Biochemist: The target is a Uri superfamily endonuclease from Alphaproteobacteria.

Target sequence: MDKNAATISEDLDQAHSALTAAGVAGTWVGADDVEALGNRKGAYILALRLAAIARVAVPGRDTISFKPAWYFYAGSARGSGGIRARLKRHFRHRKKIHWHIDRLTVNASLMAGFAVTNGRECDLVGHLLASQRFTIAAKGFGNTDCTVCHSHLLRRM

Starting minibinder: SIDEVIDKLEEMAAEVIKETGSETYKEVAKILKDARNNDEKKDLLKELGALVESQEPVNDEGIDFAIMLEEKLFEIEEAEAAQ

Structure prediction before any mutation:
Amino acid sequence: MDKNAATISEDLDQAHSALTAAGVAGTWVGADDVEALGNRKGAYILALRLAAIARVAVPGRDTISFKPAWYFYAGSARGSGGIRARLKRHFRHRKKIHWHIDRLTVNASLMAGFAVTNGRECDLVGHLLASQRFTIAAKGFGNTDCTVCHSHLLRRM
Amino acid sequence: SIDEVIDKLEEMAAEVIKETGSETYKEVAKILKDARNNDEKKDLLKELGALVESQEPVNDEGIDFAIMLEEKLFEIEEAEAAQ
């Protein structure tokens, strides 16, 4: 939960500002209130904070080091589980690693999700990059459905 | 309930097959159909977990299928540990 006061992090505030300045309407949720999303479908931004360096081995690539920072991952949620199911799973630390982002979320000290009903994840990435306040954290993290983005994982510049 | 989850998973598998033609999800649908009749339900869901886990996601519904299945398997594990 972003506590409505947006007092957790300047980086989280900057992400919120960039999205709202682009006209994106959405709802911040945390583990305590993710169920309020109901059946909403669309896209989301998962904000996650790493308190220590995380080293992630990606098959076919060298190990990537993620410095302590806030990271922002854009995901799709157009299936029947909706945004709620995707974020709820991201918020769970105990899980079997299935996706590249799982290697980060299991190490996250804090997480929040920005749910965008009827949103498109590639648009959200585009808005954050267009603000010139965010950059790609690691190439190749993302949904294979996007032909434009090099990555759906961003961090503040 | 486990029966409600099996019903939902079967519906989701049908949608994945319709959208993608996935041979894996055709196998999944057969296993789900077989699961309806006895105490094999937990074992068959564990078998489904292993099968789906070994595959690249086929579409958004396939991702949601995997999430629902994982959540149910986690509940089964928690219940068995608590006795």

All structures and binding effects discussed here are computed predictions, not experimental observations. What does E61->A + E77->R + E78->D do to the binder?

Structural biologist: It underperforms in silico, so the starting sequence remains the working design. All three positions lie in helix 4. Alanine cannot make E61's hydrogen bonds to the side chain and backbone of target S80, and R77 brings a positive charge near target K96. Either could hurt, whereas D78 keeps the salt bridge to target R94.

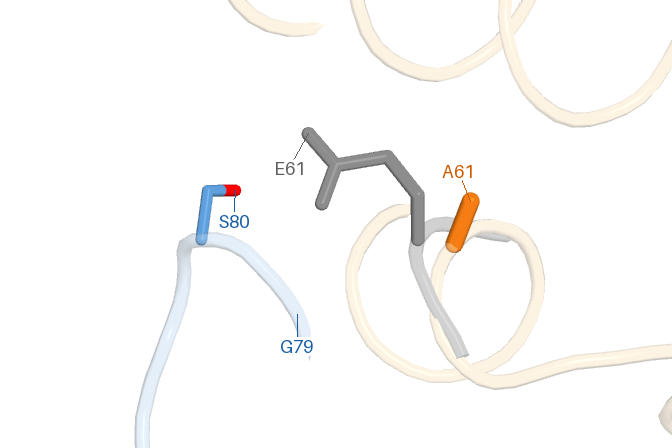
E61->A beside target G79 and S80, with the old side chain gray, the new one orange and target residues blue. These views use one predicted model apiece and draw its polar contacts as dashes; the discussion ignores those that don't recur across predictions.

Biochemist: How about D60->I + I67->V + E70->I?

Structural biologist: That is predicted to impair binding severely. Isoleucines remove the charges that pair D60 with target R78 and R86, and E70 with target R89 and R92, while valine shortens a side chain resting against target W99. Losing acids opposite so many arginines is a plausible cause, but the variant cannot be placed reliably.

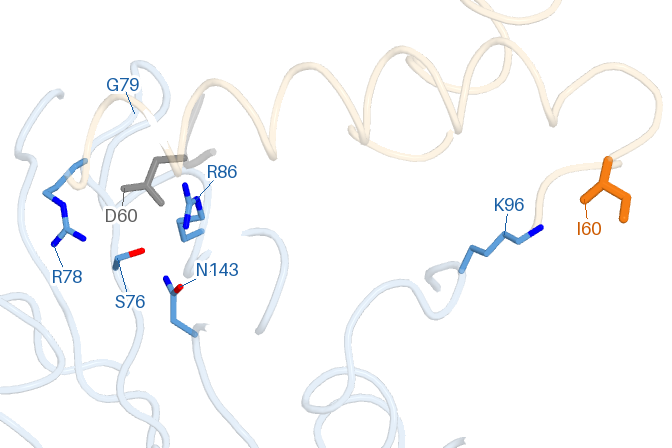
D60->I near target S76, R78 and R86, with the variant laid onto the earlier design's pose.

Biochemist: And I67->E + E70->R?

Structural biologist: It is expected to be a much weaker binder, with no dependable bound structure. Glutamate puts a charge where I67 nestles against target R86, R89 and W99. Arginine at 70 would face target R89 and R92, probably turning attraction into repulsion.

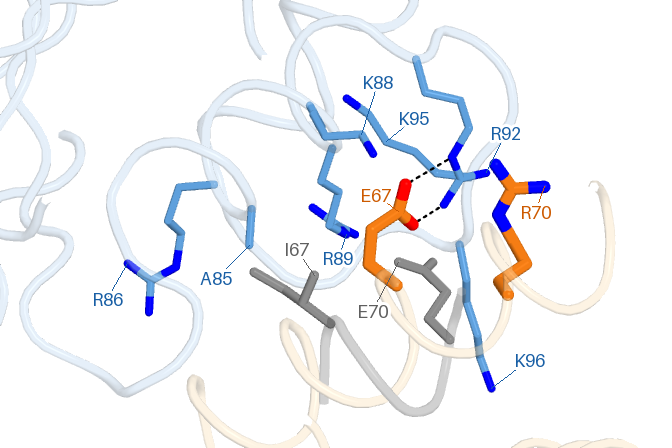
I67->E + E70->R near target R86, R89 and R92.

Biochemist: What happens with M12->T + E61->W + I67->D?

Structural biologist: This variant underperforms badly in silico, and its placement is uncertain. M12, in helix 1, only grazes target S80 to begin with. The likelier problems are a bulky ring replacing the glutamate that hydrogen-bonds to that serine, and a short acid replacing I67's hydrophobic surface.

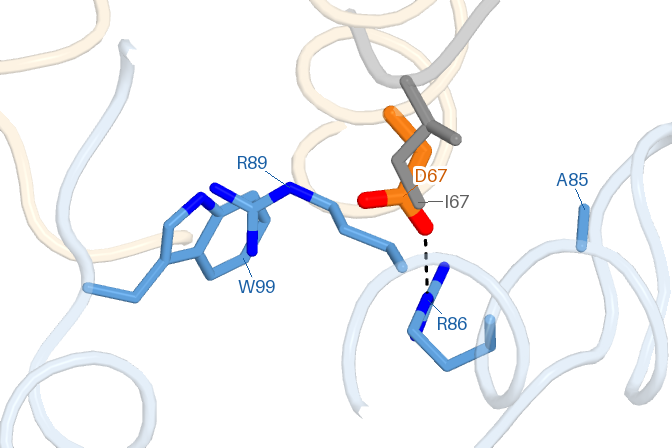
I67->D among target A85, R86, R89 and W99.

Biochemist: What about G49->N + F74->M?

Structural biologist: The pair is predicted to improve binding and enters the working design. In helix 4, F74 lies against target R94, whereas the more flexible methionine settles against target R92. Position 49, in helix 3, has no lasting target contact either way. Replacing glycine might steady that helix, so neither substitution can take sole credit.

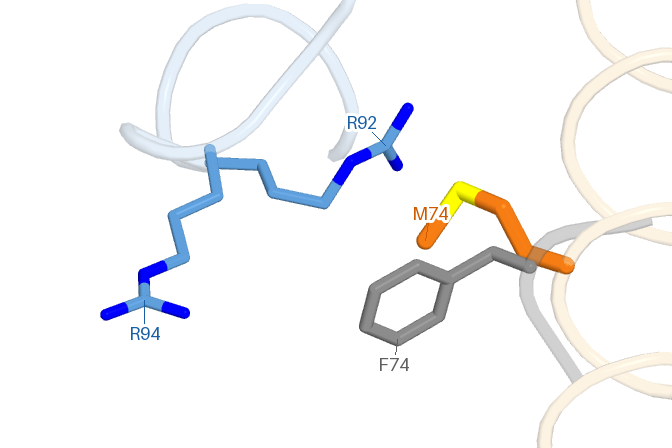
F74->M beside target R92 and R94.

Biochemist: How does D60->Q + I63->E + A66->Y compare with that?

Structural biologist: It outperforms the working design in silico, and all three are carried forward. Q60 gives up the salt bridges to target R78 and R86 but keeps hydrogen bonds to target S76 and the R78 backbone. E63 now pairs with R86 while still lying against it and target W99, so the charge effectively moves one turn along helix 4. Y66 reaches target H98, which alanine does not. Their separate contributions are unresolved.

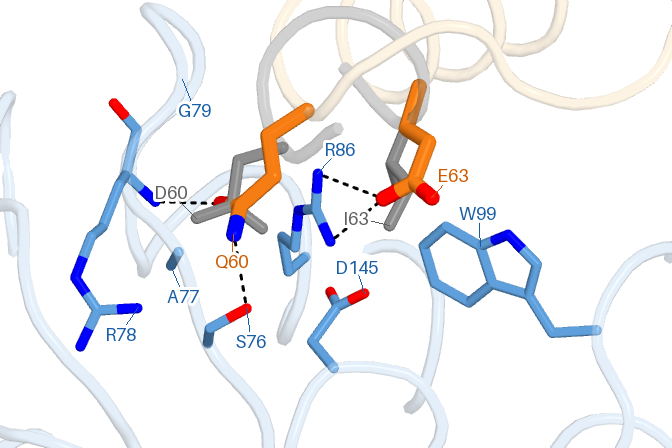
D60->Q + I63->E with target S76, R78, R86 and W99.

Biochemist: What comes of E61->K + E71->A?

Structural biologist: It is predicted to be highly damaging, and no trustworthy complex emerges. Lysine cannot accept hydrogen bonds from target S80 as glutamate can, and it adds positive charge near an already basic surface. Alanine also removes the acid that pairs with target K88.

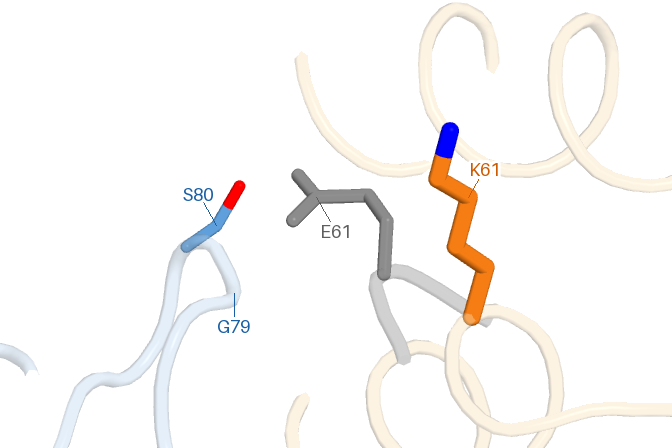
E61->K beside target G79 and S80.

Biochemist: And E53->I + E63->I?

Structural biologist: Predicted binding falls sharply. I53, in helix 3, trades a salt bridge with target K96 for packing against target H98 and W99. Restoring isoleucine at 63 keeps the W99 contact but loses target R86, and the binder's E61 also lets go of target S80. Hydrophobic contact seems a poor exchange for these polar interactions.

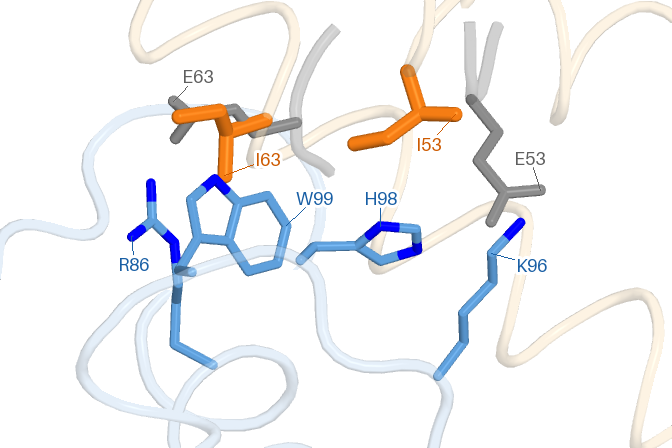
E53->I + E63->I with target R86, K96, H98 and W99.

Biochemist: How does E53->D + E61->H fare?

Structural biologist: It is expected to be a far weaker binder. The shorter D53 still forms the salt bridge with target K96. H61, however, loses the hydrogen bonds to target S80 and merely brushes G79, while the binder's D64 loses its bond to the target G81 backbone. That points toward position 61, without isolating it.

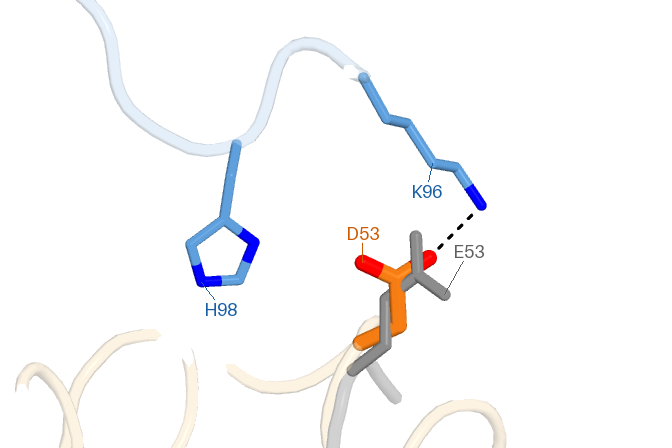
E53->D beside target K96 and H98.

Biochemist: What does Q60->V + D64->Q + E71->I do?

Structural biologist: It underperforms by a wide margin in silico, leaving no reliable bound arrangement. In the working design, D64 hydrogen-bonds to the backbone of target S80 and G81 and pairs with R86, a role that longer, neutral glutamine probably cannot fill. Valine lacks Q60's hydrogen-bonding amide, and isoleucine lacks E71's charge for target K88.

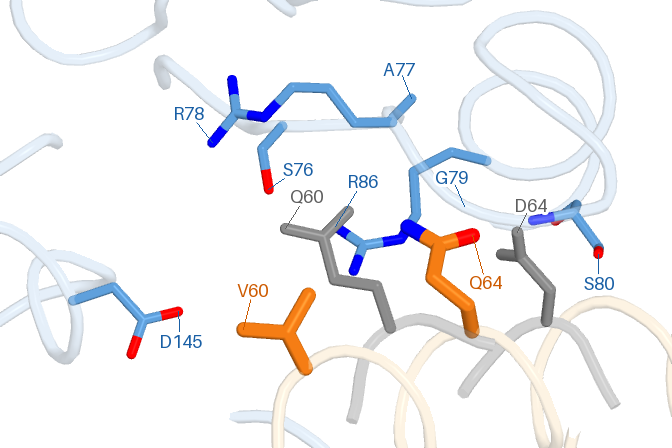
Q60->V + D64->Q near target S76, R78, S80 and R86.

Biochemist: And M12->S + E61->H + M74->Y?

Structural biologist: The combination is predicted to impair binding. S12 gains a hydrogen bond to target S80, and Y74 spans target R92 and R94 where methionine meets only R92. But H61 again forfeits glutamate's bonds to S80, and the binder's E63 loses its packing against target R86. The new contacts apparently do not compensate.

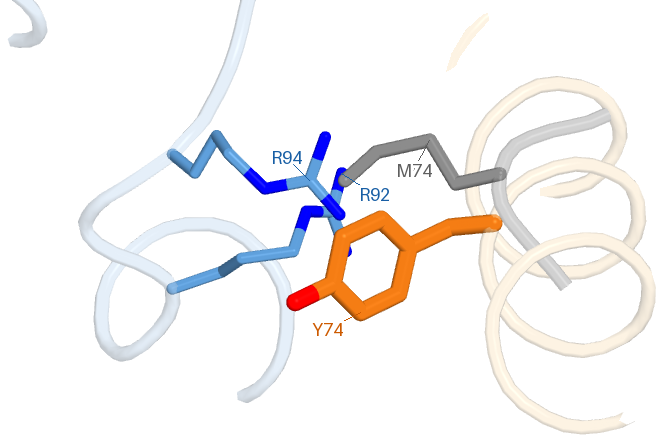
M74->Y beside target R92 and R94.

Biochemist: What about E63->A + D64->Y + E70->K?

Structural biologist: That is predicted to be severely damaging, with no credible docking to inspect. It removes both acids that pair with target R86 and reverses the charge facing target R89 and R92. Tyrosine may also be too large for the spot where D64 tucks against the target's G79 to G81 loop.

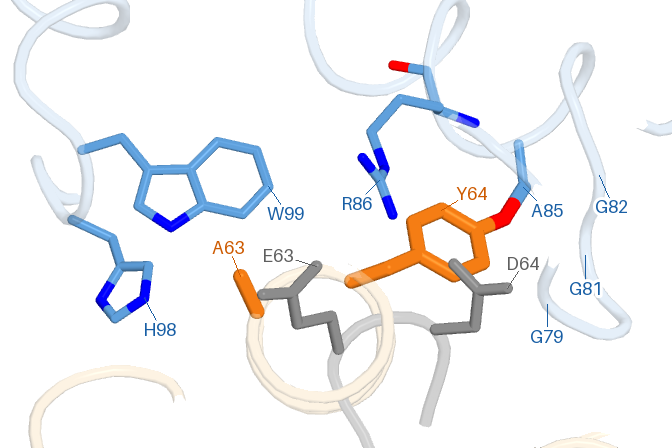
E63->A + D64->Y near target G79, G81, R86 and W99.

Biochemist: How does Y66->N + I67->D turn out?

Structural biologist: It underperforms heavily in silico. N66 loses tyrosine's contact with target H98. D67 gains a salt bridge to target R89 but abandons isoleucine's packing against A85, R86 and W99, and the binder's E70 loses its bridges to target R89 and R92. Even among arginines, position 67 seems better suited to a hydrophobic side chain than to an acid.

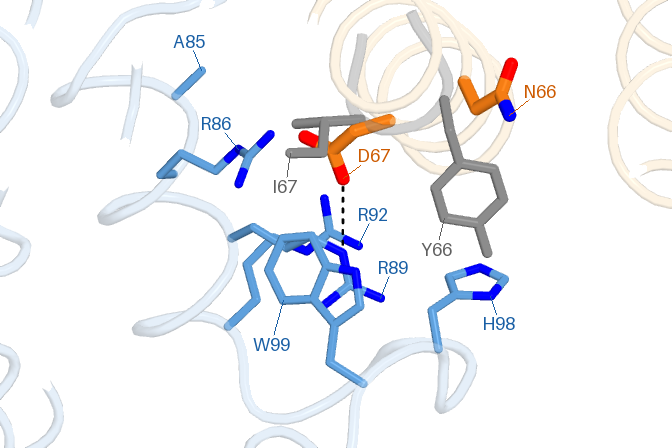
Y66->N + I67->D with target A85, R89, H98 and W99.

Biochemist: And K42->I + E56->F + P57->H?

Structural biologist: This is expected to be a stronger binder and becomes the working design. E56 and P57, in the loop before helix 4, make no persistent target contact. Now F56 lies against target H98 and W99, and H57 hydrogen-bonds to the H98 backbone. Ring packing with a neighboring polar anchor plausibly explains the gain. Position 42, in helix 3, stays out of contact, though an indirect contribution is possible.

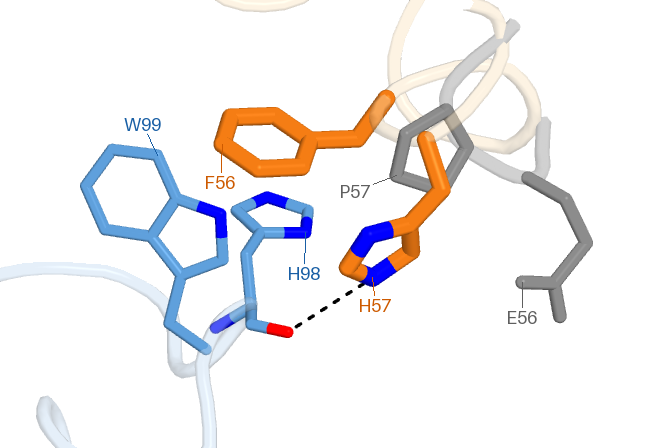
E56->F + P57->H beside target H98 and W99, with the old binder laid onto the new pose.

Biochemist: What is the effect of E61->D + E70->D?

Structural biologist: It is predicted to weaken binding. D61 preserves the hydrogen bonds to target S80 but no longer packs against it. D70 keeps the salt bridge to target R92, yet loses the packing there and the bridge to target R89. With the charges unchanged, reach appears to matter at one or both positions.

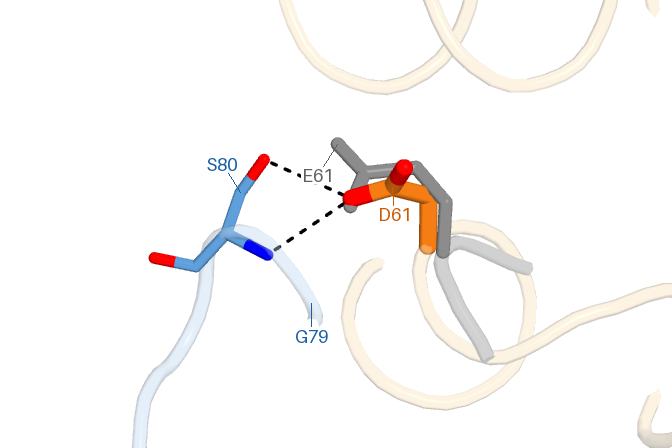
E61->D beside target G79 and S80.

Biochemist: How about K8->L + S54->K?

Structural biologist: The pair is predicted to be tolerated, with essentially no change, and is not adopted. K8, in helix 1, only skims target S80, and leucine makes no lasting contact. Loop position 54 does not engage the target with either residue, so there seems little to gain or lose.

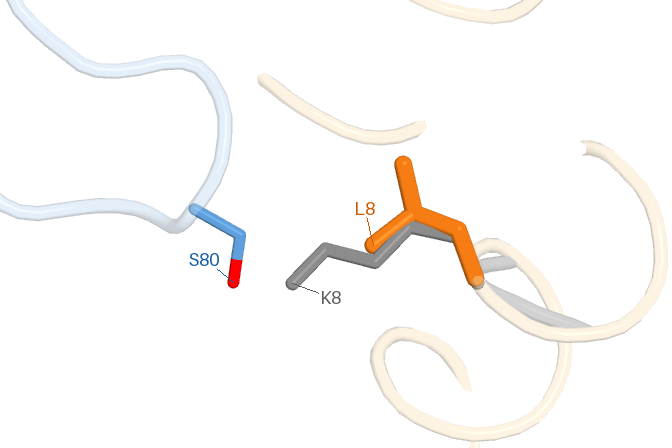
K8->L near target S80.

Biochemist: And M12->I + E53->Q?

Structural biologist: That is predicted to impair binding greatly. M12 rests against target S80 in the working design, and branched isoleucine loses that contact. Q53 touches target K96 and H98 but cannot form glutamate's salt bridge with K96. The binder's F56 and H57 also lose their hold on H98, suggesting that the disturbance spreads into the loop.

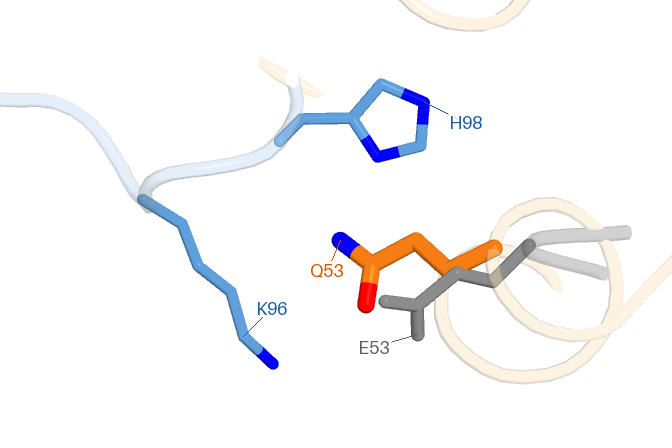
E53->Q beside target K96 and H98, with the old binder laid onto the new pose.

Biochemist: What does E53->K + Q60->L + E61->R give?

Structural biologist: A much weaker binder is expected, and its position on the target is unresolved. Lysine would confront target K96 with a like charge, leucine cannot reproduce glutamine's hydrogen bonds to target S76 and R78, and arginine is a poor replacement for the acceptor at target S80.

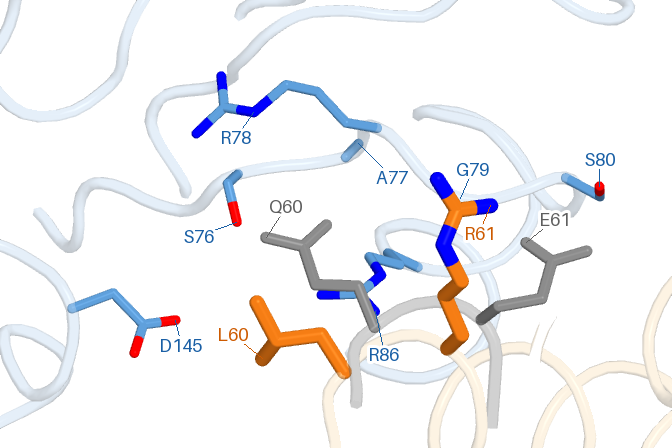
Q60->L + E61->R near target S76, R78 and S80, with the variant laid onto the earlier design's pose.

Biochemist: Which design comes out best overall?

Structural biologist: The one carrying K42->I + G49->N + E56->F + P57->H + D60->Q + I63->E + A66->Y + F74->M. It far outperforms the starting design in silico, and its interface is modelled with confidence.

Final sequence: SIDEVIDKLEEMAAEVIKETGSETYKEVAKILKDARNNDEKIDLLKELNALVESQFHVNQEGEDFYIMLEEKLMEIEEAEAAQ

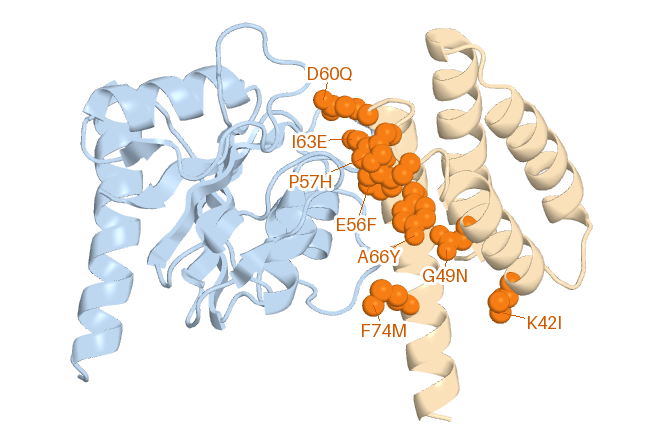
The final complex, with the target pale blue, the binder pale orange and side chains that differ from the start as orange spheres.

Biochemist: So what does this target want from a binder?

Structural biologist: The predictions favor a helix that presents well-placed acids to a basic surface. Binder E61 and D64 hold the target loop around S80, and E63 and D64 pair with target R86. E70 meets target R89 and R92, E71 meets target R84 and K88, and E53 reaches target K96 from helix 3. At binder position 60, a neutral, hydrogen-bonding glutamine can serve, at least alongside E63.

They also favor hydrophobic I67 against target A85, R89 and W99, aromatic F56 and Y66 around target H98, and H57 bonded to that residue's backbone. Binder methionines 12, 68 and 74 add packing against target S80, G81 and R92, respectively.

Because the substitutions come in groups, individual roles remain inferences. Still, the predictions argue against neutralizing or reversing the acids of the final interface, shortening E61 and E70 together, putting bulky rings at 61 or 64, or placing an acid at 67.